The target is a cupin type-2 domain-containing protein from Chromatiaceae.

Target sequence: MKKVFTTLAVFGFIITANADEVKVNKKTLTINKLLTSTLAGSTINGKEAQATMLELTYAPGGSTLPHHHAGSGLIYVIEGDYKSKISNQPLKTYHQGEAFFEPAGTIHEVSANASTEKPVKFLVIFFTEKDKIPLTTMEE

Starting nanobody, numbered sequentially rather than by an antibody scheme: QVQLVESGGGLVQVGGSLRLSCVVSGSLFDVSAVGWYRQAPGKRREMVADIRSTGRIDYAGSVKGRFTISRDNAKKTSYLQMNNVKPEDTGVYYCRLGFLFDYWGQGTQVTVSS

Every structure and every effect on binding described here is a computed prediction, not a laboratory measurement.

We begin with three swaps in the binder's CDR3 loop: isoleucine in place of Arg96, alanine in place of Leu100 and isoleucine in place of Tyr103. This candidate is predicted to be a weaker binder than the starting design. Neither settles into a reliable position on the target, so contacts cannot tell us why. The starting design remains our incumbent, the best so far.

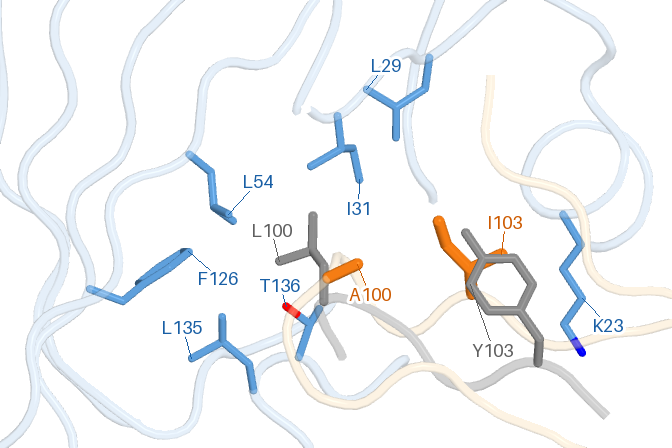
Alanine at 100 and isoleucine at 103 with target Leu29, Ile31 and Phe126, with old side chains gray, new ones orange and target residues blue. In every panel, a dashed line is a polar contact in that particular model; a bond that most other predictions lack is treated as absent in the text.

Now take leucine in place of Phe99 and tyrosine in place of Leu100. The predicted outcome is an improvement, and a defined complex appears. Tyr100 nestles among the target's Leu29, Ile31, Leu54, Leu56, His69, Phe126 and Thr136, while its backbone hydrogen-bonds to Leu135 and Thr136. The binder's Leu99 rests against target Lys33 and pairs its backbone with Leu135. An aromatic ring plausibly suits this largely hydrophobic pocket, though the swaps arrive together. Both carry forward in the new incumbent.

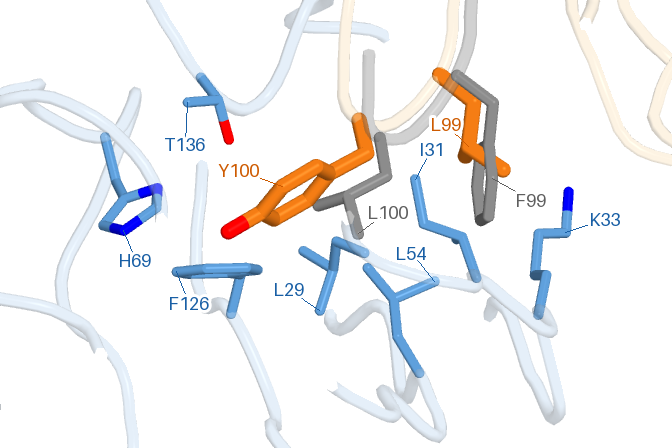
Tyrosine at 100 and leucine at 99 with target Ile31, Lys33, Leu54 and Phe126.

With phenylalanine in place of Tyr100 and leucine in place of Asp102, the target is expected to be engaged about as well as by the incumbent. Phenylalanine keeps the backbone bonds and every pocket contact except target Leu29, suggesting that the ring matters more than the hydroxyl. Leucine touches target Pro134, as aspartate did, while the binder's Arg96 loses its hydrogen bond to target Ile133. The incumbent stays.

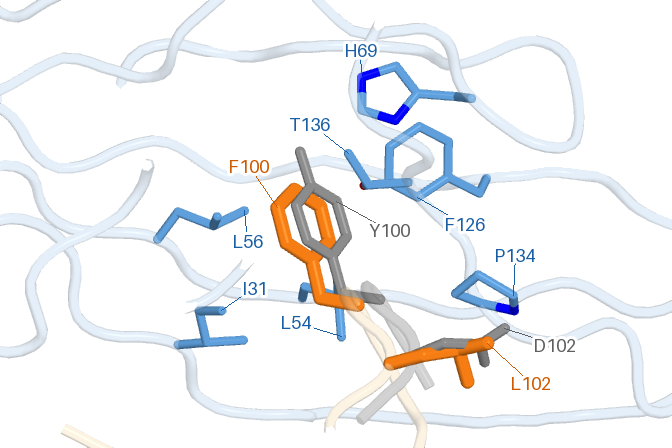
Phenylalanine at 100 and leucine at 102 with target Leu54, Phe126 and Pro134.

With asparagine in place of Arg96 and methionine in place of Tyr100, the binder is predicted to grip far worse. No dependable complex remains. Arginine lay against target Ile133 and bonded to its backbone, a long reach for asparagine. Methionine is hydrophobic, but may fill the pocket less well than a flat, rigid ring. Either swap could be responsible.

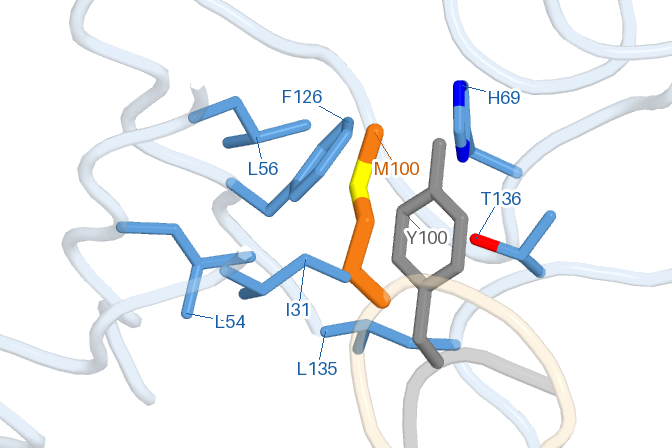
Methionine at 100 with target Ile31, Leu54, His69 and Phe126.

Next come lysine in place of Arg56, in CDR2, and leucine in place of both Arg96 and Tyr100. Against the incumbent, this is probably a much weaker binder, and its placement is uncertain. Arg56 formed a salt bridge with target Asp131, although close to the like charge of Lys130. Lysine preserves that charge, so suspicion falls more on the leucines, which remove both the pocket's ring and the side chain that bonded to target Ile133.

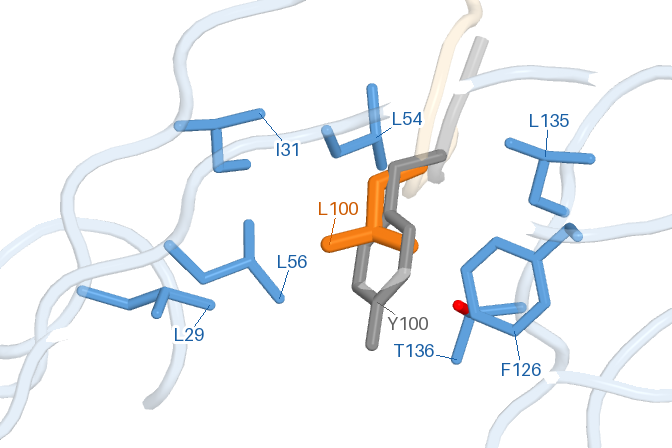
Leucine at 100 with target Leu29, Ile31, Leu54 and Phe126.

For tryptophan in place of Ser53, glutamate in place of Tyr100 and serine in place of Asp102, the computed outcome is a large loss. The model cannot dock this candidate with confidence. Ser53, in CDR2, hydrogen-bonded to target Lys33, and Asp102 touched target Pro134. Glutamate is the natural suspect, since burying a charge among hydrophobic side chains is costly, but its effect is not isolated.

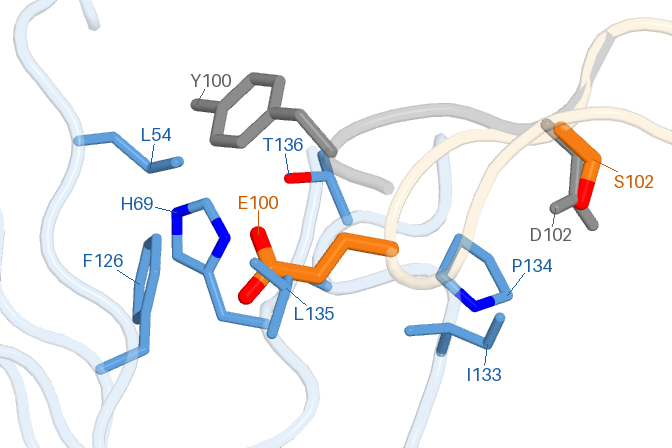
Glutamate at 100 and serine at 102, laid onto the earlier pose, with target Leu54, Phe126 and Pro134.

With lysine in place of both Arg52 and Arg56, and phenylalanine in place of Leu99, predicted engagement is about level with the incumbent's. Phe99 keeps leucine's contacts and adds packing against the target's Thr52, Leu54 and Leu135, and the binder's Tyr100 also reaches Leu135. But both CDR2 salt bridges to target Asp131 disappear, along with Arg52's bond to that residue's backbone. So do the hydrogen bonds from binder Val31 and Ser53 to target Lys33, and from Arg96 to target Ile133. Added packing may offset lost polar contacts, and we keep the incumbent.

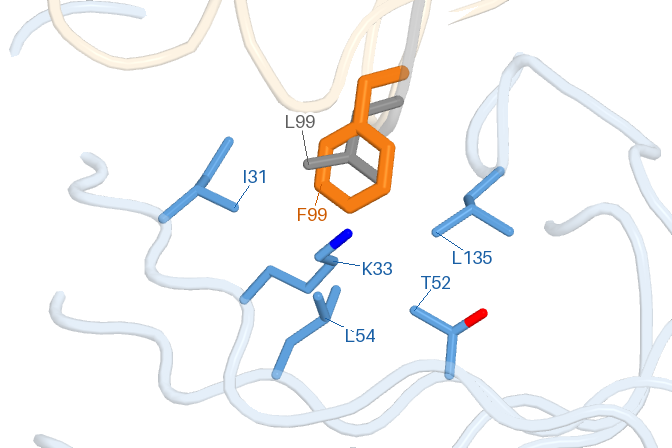
Phenylalanine at 99 with target Lys33, Thr52, Leu54 and Leu135.

With tryptophan in place of Leu28, in CDR1, and arginine in place of Asp102, the modelled grip is far worse, with no settled binding position. Leu28 only grazed target Ile31, and Asp102 simply rested on target Pro134. Added bulk or the reversed charge might be disruptive, but such modest contacts do not explain so large a drop.

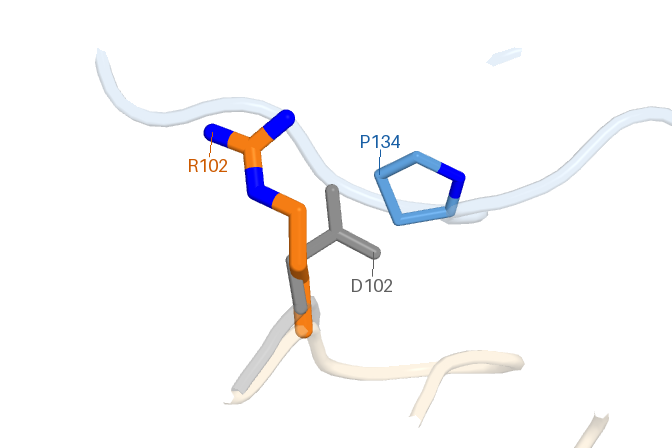
Arginine at 102, laid onto the earlier pose, with target Pro134.

Consider glutamate in place of Arg96 and isoleucine in place of Phe101. This candidate is probably a much weaker binder than the incumbent, and yields no trustworthy complex. Glutamate cannot donate arginine's hydrogen bond to the backbone of target Ile133. Phe101 lay against the target's Ile31, Thr64 and Thr136, a surface that the smaller, branched isoleucine may cover poorly.

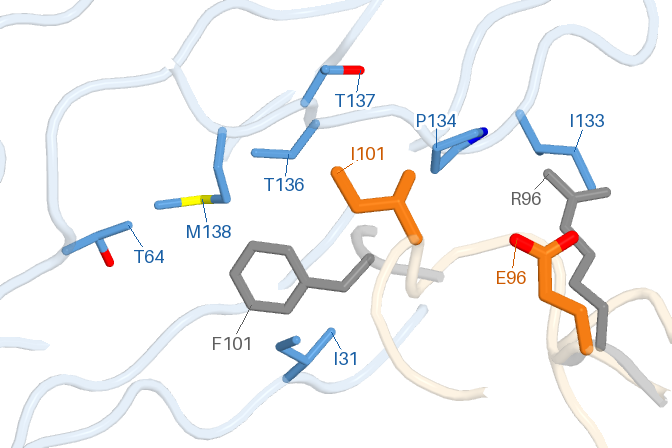
Isoleucine at 101 and glutamate at 96, laid onto the earlier pose, with target Ile31, Thr64, Ile133 and Thr136.

Proline in place of Leu99, together with leucine in place of Tyr100, brings a large predicted loss in engagement. The defined complex is gone. Both original residues made backbone bonds with target Leu135, and proline, which constrains the chain and has no amide hydrogen, could upset that pairing. Leucine also takes the ring out of the pocket, so we cannot blame proline alone.

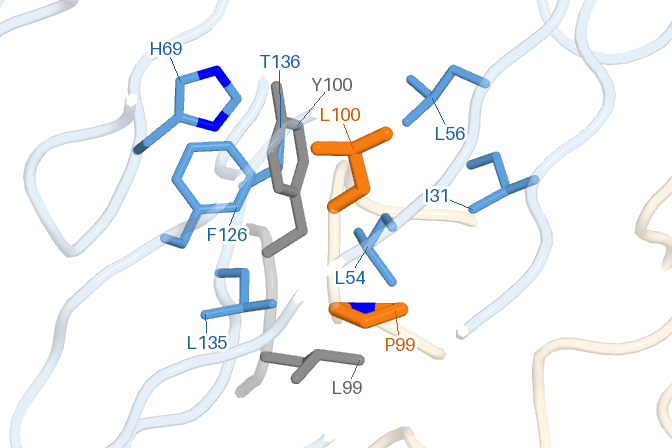
Leucine at 100 and proline at 99 with target Leu54, Phe126 and Leu135.

With leucine in place of Arg56, glutamate in place of Arg96 and leucine in place of Tyr100, the target is expected to be engaged far less well than by the incumbent. These swaps remove a salt-bridge partner for target Asp131, a hydrogen-bond donor for Ile133 and the pocket's ring. Notice that no design so far with leucine at 100 has docked convincingly, this one included, which suggests that hydrophobicity alone is not enough there.

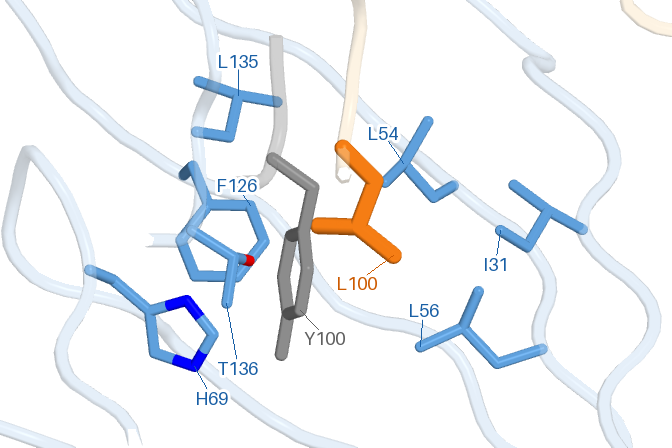
Leucine at 100 with target Ile31, Leu56, His69 and Phe126.

With glutamine in place of Val31, tryptophan in place of Arg52 and isoleucine in place of Arg96, the predicted grip is much poorer. Tyr100 is retained, yet the binder's position becomes uncertain. Val31, in CDR1, touched target Lys33 and bonded to it through its backbone, while the two arginines held the target's Asp131 and Ile133. The ring apparently needs support from around the pocket, though we cannot say which swap matters most.

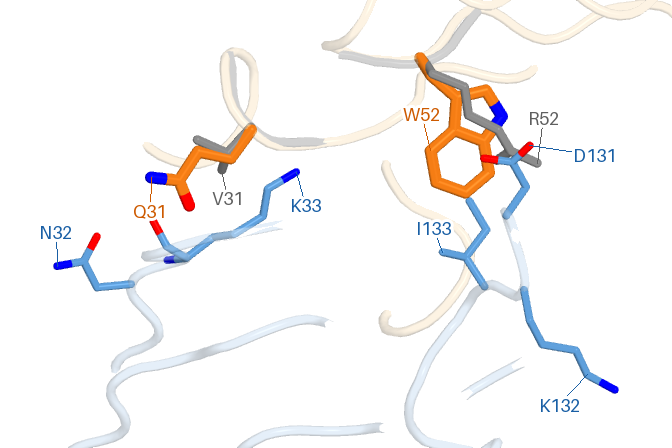
Tryptophan at 52 and glutamine at 31, laid onto the earlier pose, with target Lys33, Asp131 and Ile133.

Now we put tryptophan in place of Val31 and tyrosine in place of Asp102. Compared with the incumbent, this is probably the weaker binder, although the complex holds together. Tryptophan still touches target Lys33 but lacks valine's backbone bond. Tyr102 keeps target Pro134, and adds packing against Ile133 and a hydrogen bond to its backbone. Meanwhile the binder's Arg96 loses its own bond to Ile133, and Tyr100 loses touch with target Leu29. The new contacts may merely displace existing ones.

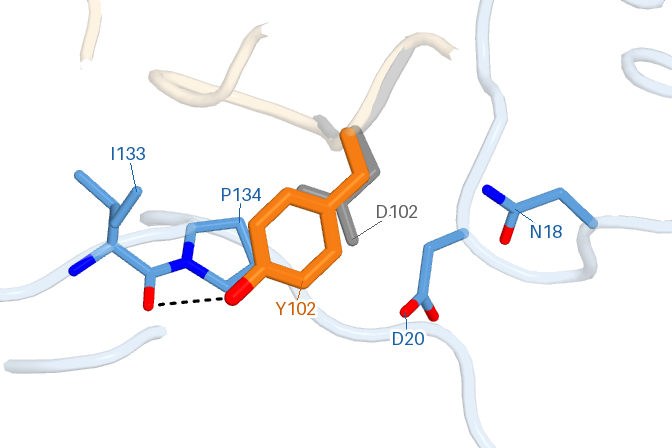
Tyrosine at 102, with the old binder laid onto the new pose, and target Ile133 and Pro134.

For lysine in place of Arg56, arginine in place of Gly98 and phenylalanine in place of Leu99, the predicted outcome is a large improvement. Glycine hardly reached target Ile133, whereas arginine lies against both Ile133 and Pro134, plausibly using the hydrocarbon stretch of its side chain. Phe99 again adds the target's Thr52, Leu54 and Leu135, and Tyr100 gains Leu135. Lys56 makes no lasting contact, and both salt bridges to target Asp131 go, as do the hydrogen bonds from binder Val31 and Ser53 to target Lys33.

We saw Lys56 and Phe99 earlier, alongside lysine at 52, with no net gain. The difference therefore points to adding Arg98, keeping Arg52, or both. All three swaps carry forward in the new incumbent.

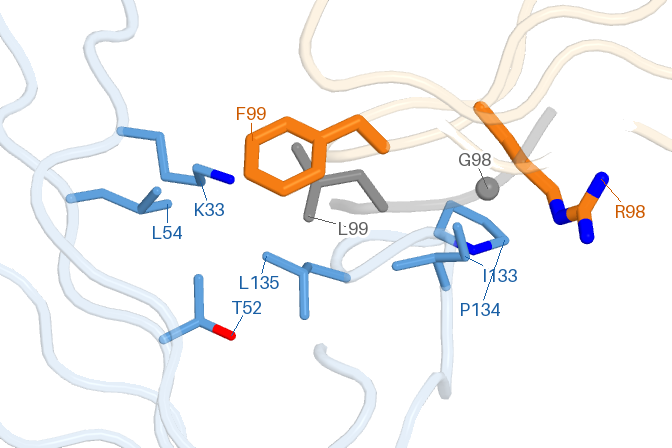
Phenylalanine at 99 and arginine at 98 with target Thr52, Leu54, Ile133 and Pro134.

With phenylalanine in place of Leu28, glutamine in place of Tyr100 and tryptophan in place of Phe101, modelled engagement falls far below the incumbent's. No reliable placement emerges. In the incumbent, Leu28 rests on target Ile31, and Phe101 spans the target's Leu29, Ile31, Thr64, Thr136 and Met138. Larger rings may crowd these spots, while glutamine offers the hydrophobic pocket a polar amide.

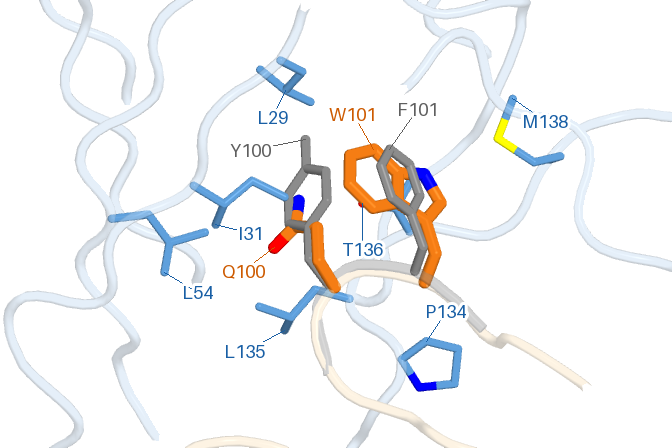
Glutamine at 100 and tryptophan at 101, laid onto the earlier pose, with target Ile31, Leu54 and Met138.

With aspartate in place of Phe99 and lysine in place of Asp102, the binder is expected to grip far worse, and its docking is unresolved. Aspartate might seem a partner for target Lys33, but it gives up the ring that also covered Thr52, Leu54 and Leu135. Lysine, like arginine before it, puts a positive charge where Asp102 met target Pro134. Either change could contribute.

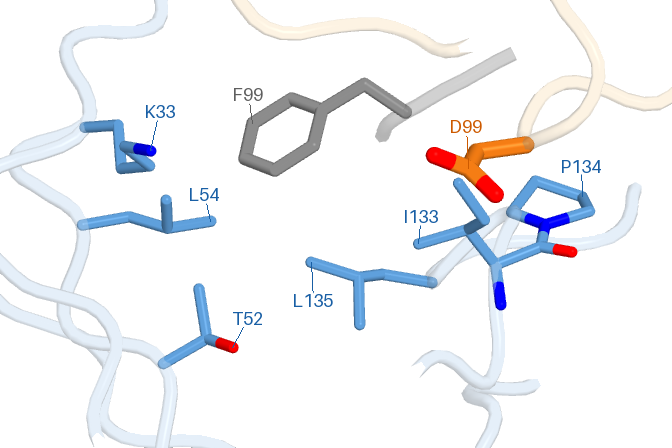
Aspartate at 99, laid onto the earlier pose, with target Lys33, Leu54 and Leu135.

Take serine in place of Tyr100, threonine in place of Phe101 and tryptophan in place of Asp102. Against the incumbent, this is probably a much weaker binder, without a credible complex. Two small polar side chains replace the rings that covered the pocket and the surface toward target Met138. A tryptophan at the position beside target Pro134 apparently cannot compensate.

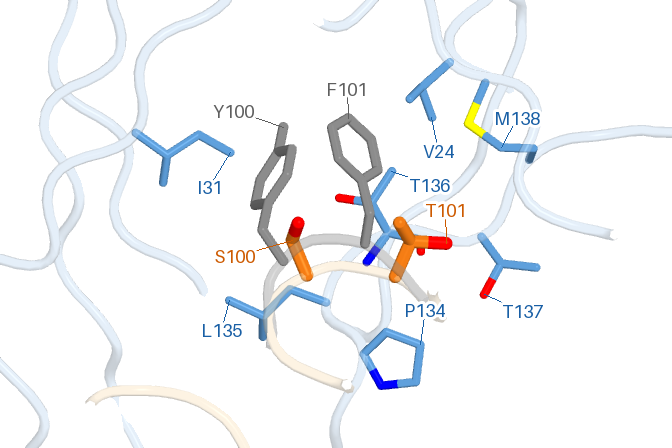
Serine at 100 and threonine at 101, laid onto the earlier pose, with target Ile31, Thr136 and Met138.

The best design overall is thus the incumbent with Lys56, Arg98 and Tyr100, its position 99 having returned to the original phenylalanine. It is predicted to bind far better than the start, with moderate confidence in the modelled interface.

Its sequence is: QVQLVESGGGLVQVGGSLRLSCVVSGSLFDVSAVGWYRQAPGKRREMVADIRSTGKIDYAGSVKGRFTISRDNAKKTSYLQMNNVKPEDTGVYYCRLRFYFDYWGQGTQVTVSS

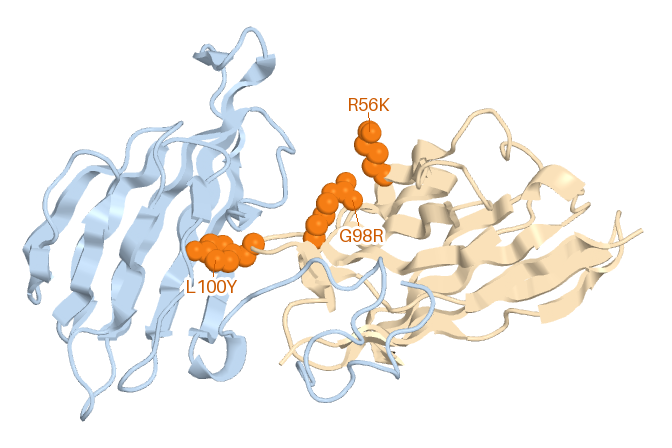
The whole final complex, with the target pale blue, the binder pale orange and side chains that differ from the start as orange spheres.

So what does this target want? The predictions favor a run of three aromatic residues in CDR3. At its center, binder position 100 fills the pocket formed by the target's Ile31, Leu54, Leu56, His69 and Phe126, with tyrosine or, apparently, phenylalanine. Phe101 covers the surface from target Leu29 to Met138, and Phe99 lies against target Lys33, Thr52 and Leu54, although leucine also serves at 99. The backbone at 99 and 100 should stay free to pair with the target's Leu135 and Thr136.

Around that core, the predictions favor arginine at 98 against target Ile133 and Pro134, and arginine at 52 bonding to the backbone of target Asp131. The binder's Leu28, Val31 and Asp102 add light packing, while the salt bridges appear dispensable. Arg96 is prudent to keep: it makes no steady contact in the best design, but every candidate replacing it fares worse.

The predictions disfavor non-aromatic residues at 100, proline or aspartate at 99, replacements for Phe101, larger residues at 28 or 31, and positive charge at 102. All of these come with other swaps, so treat them as cautions rather than isolated effects.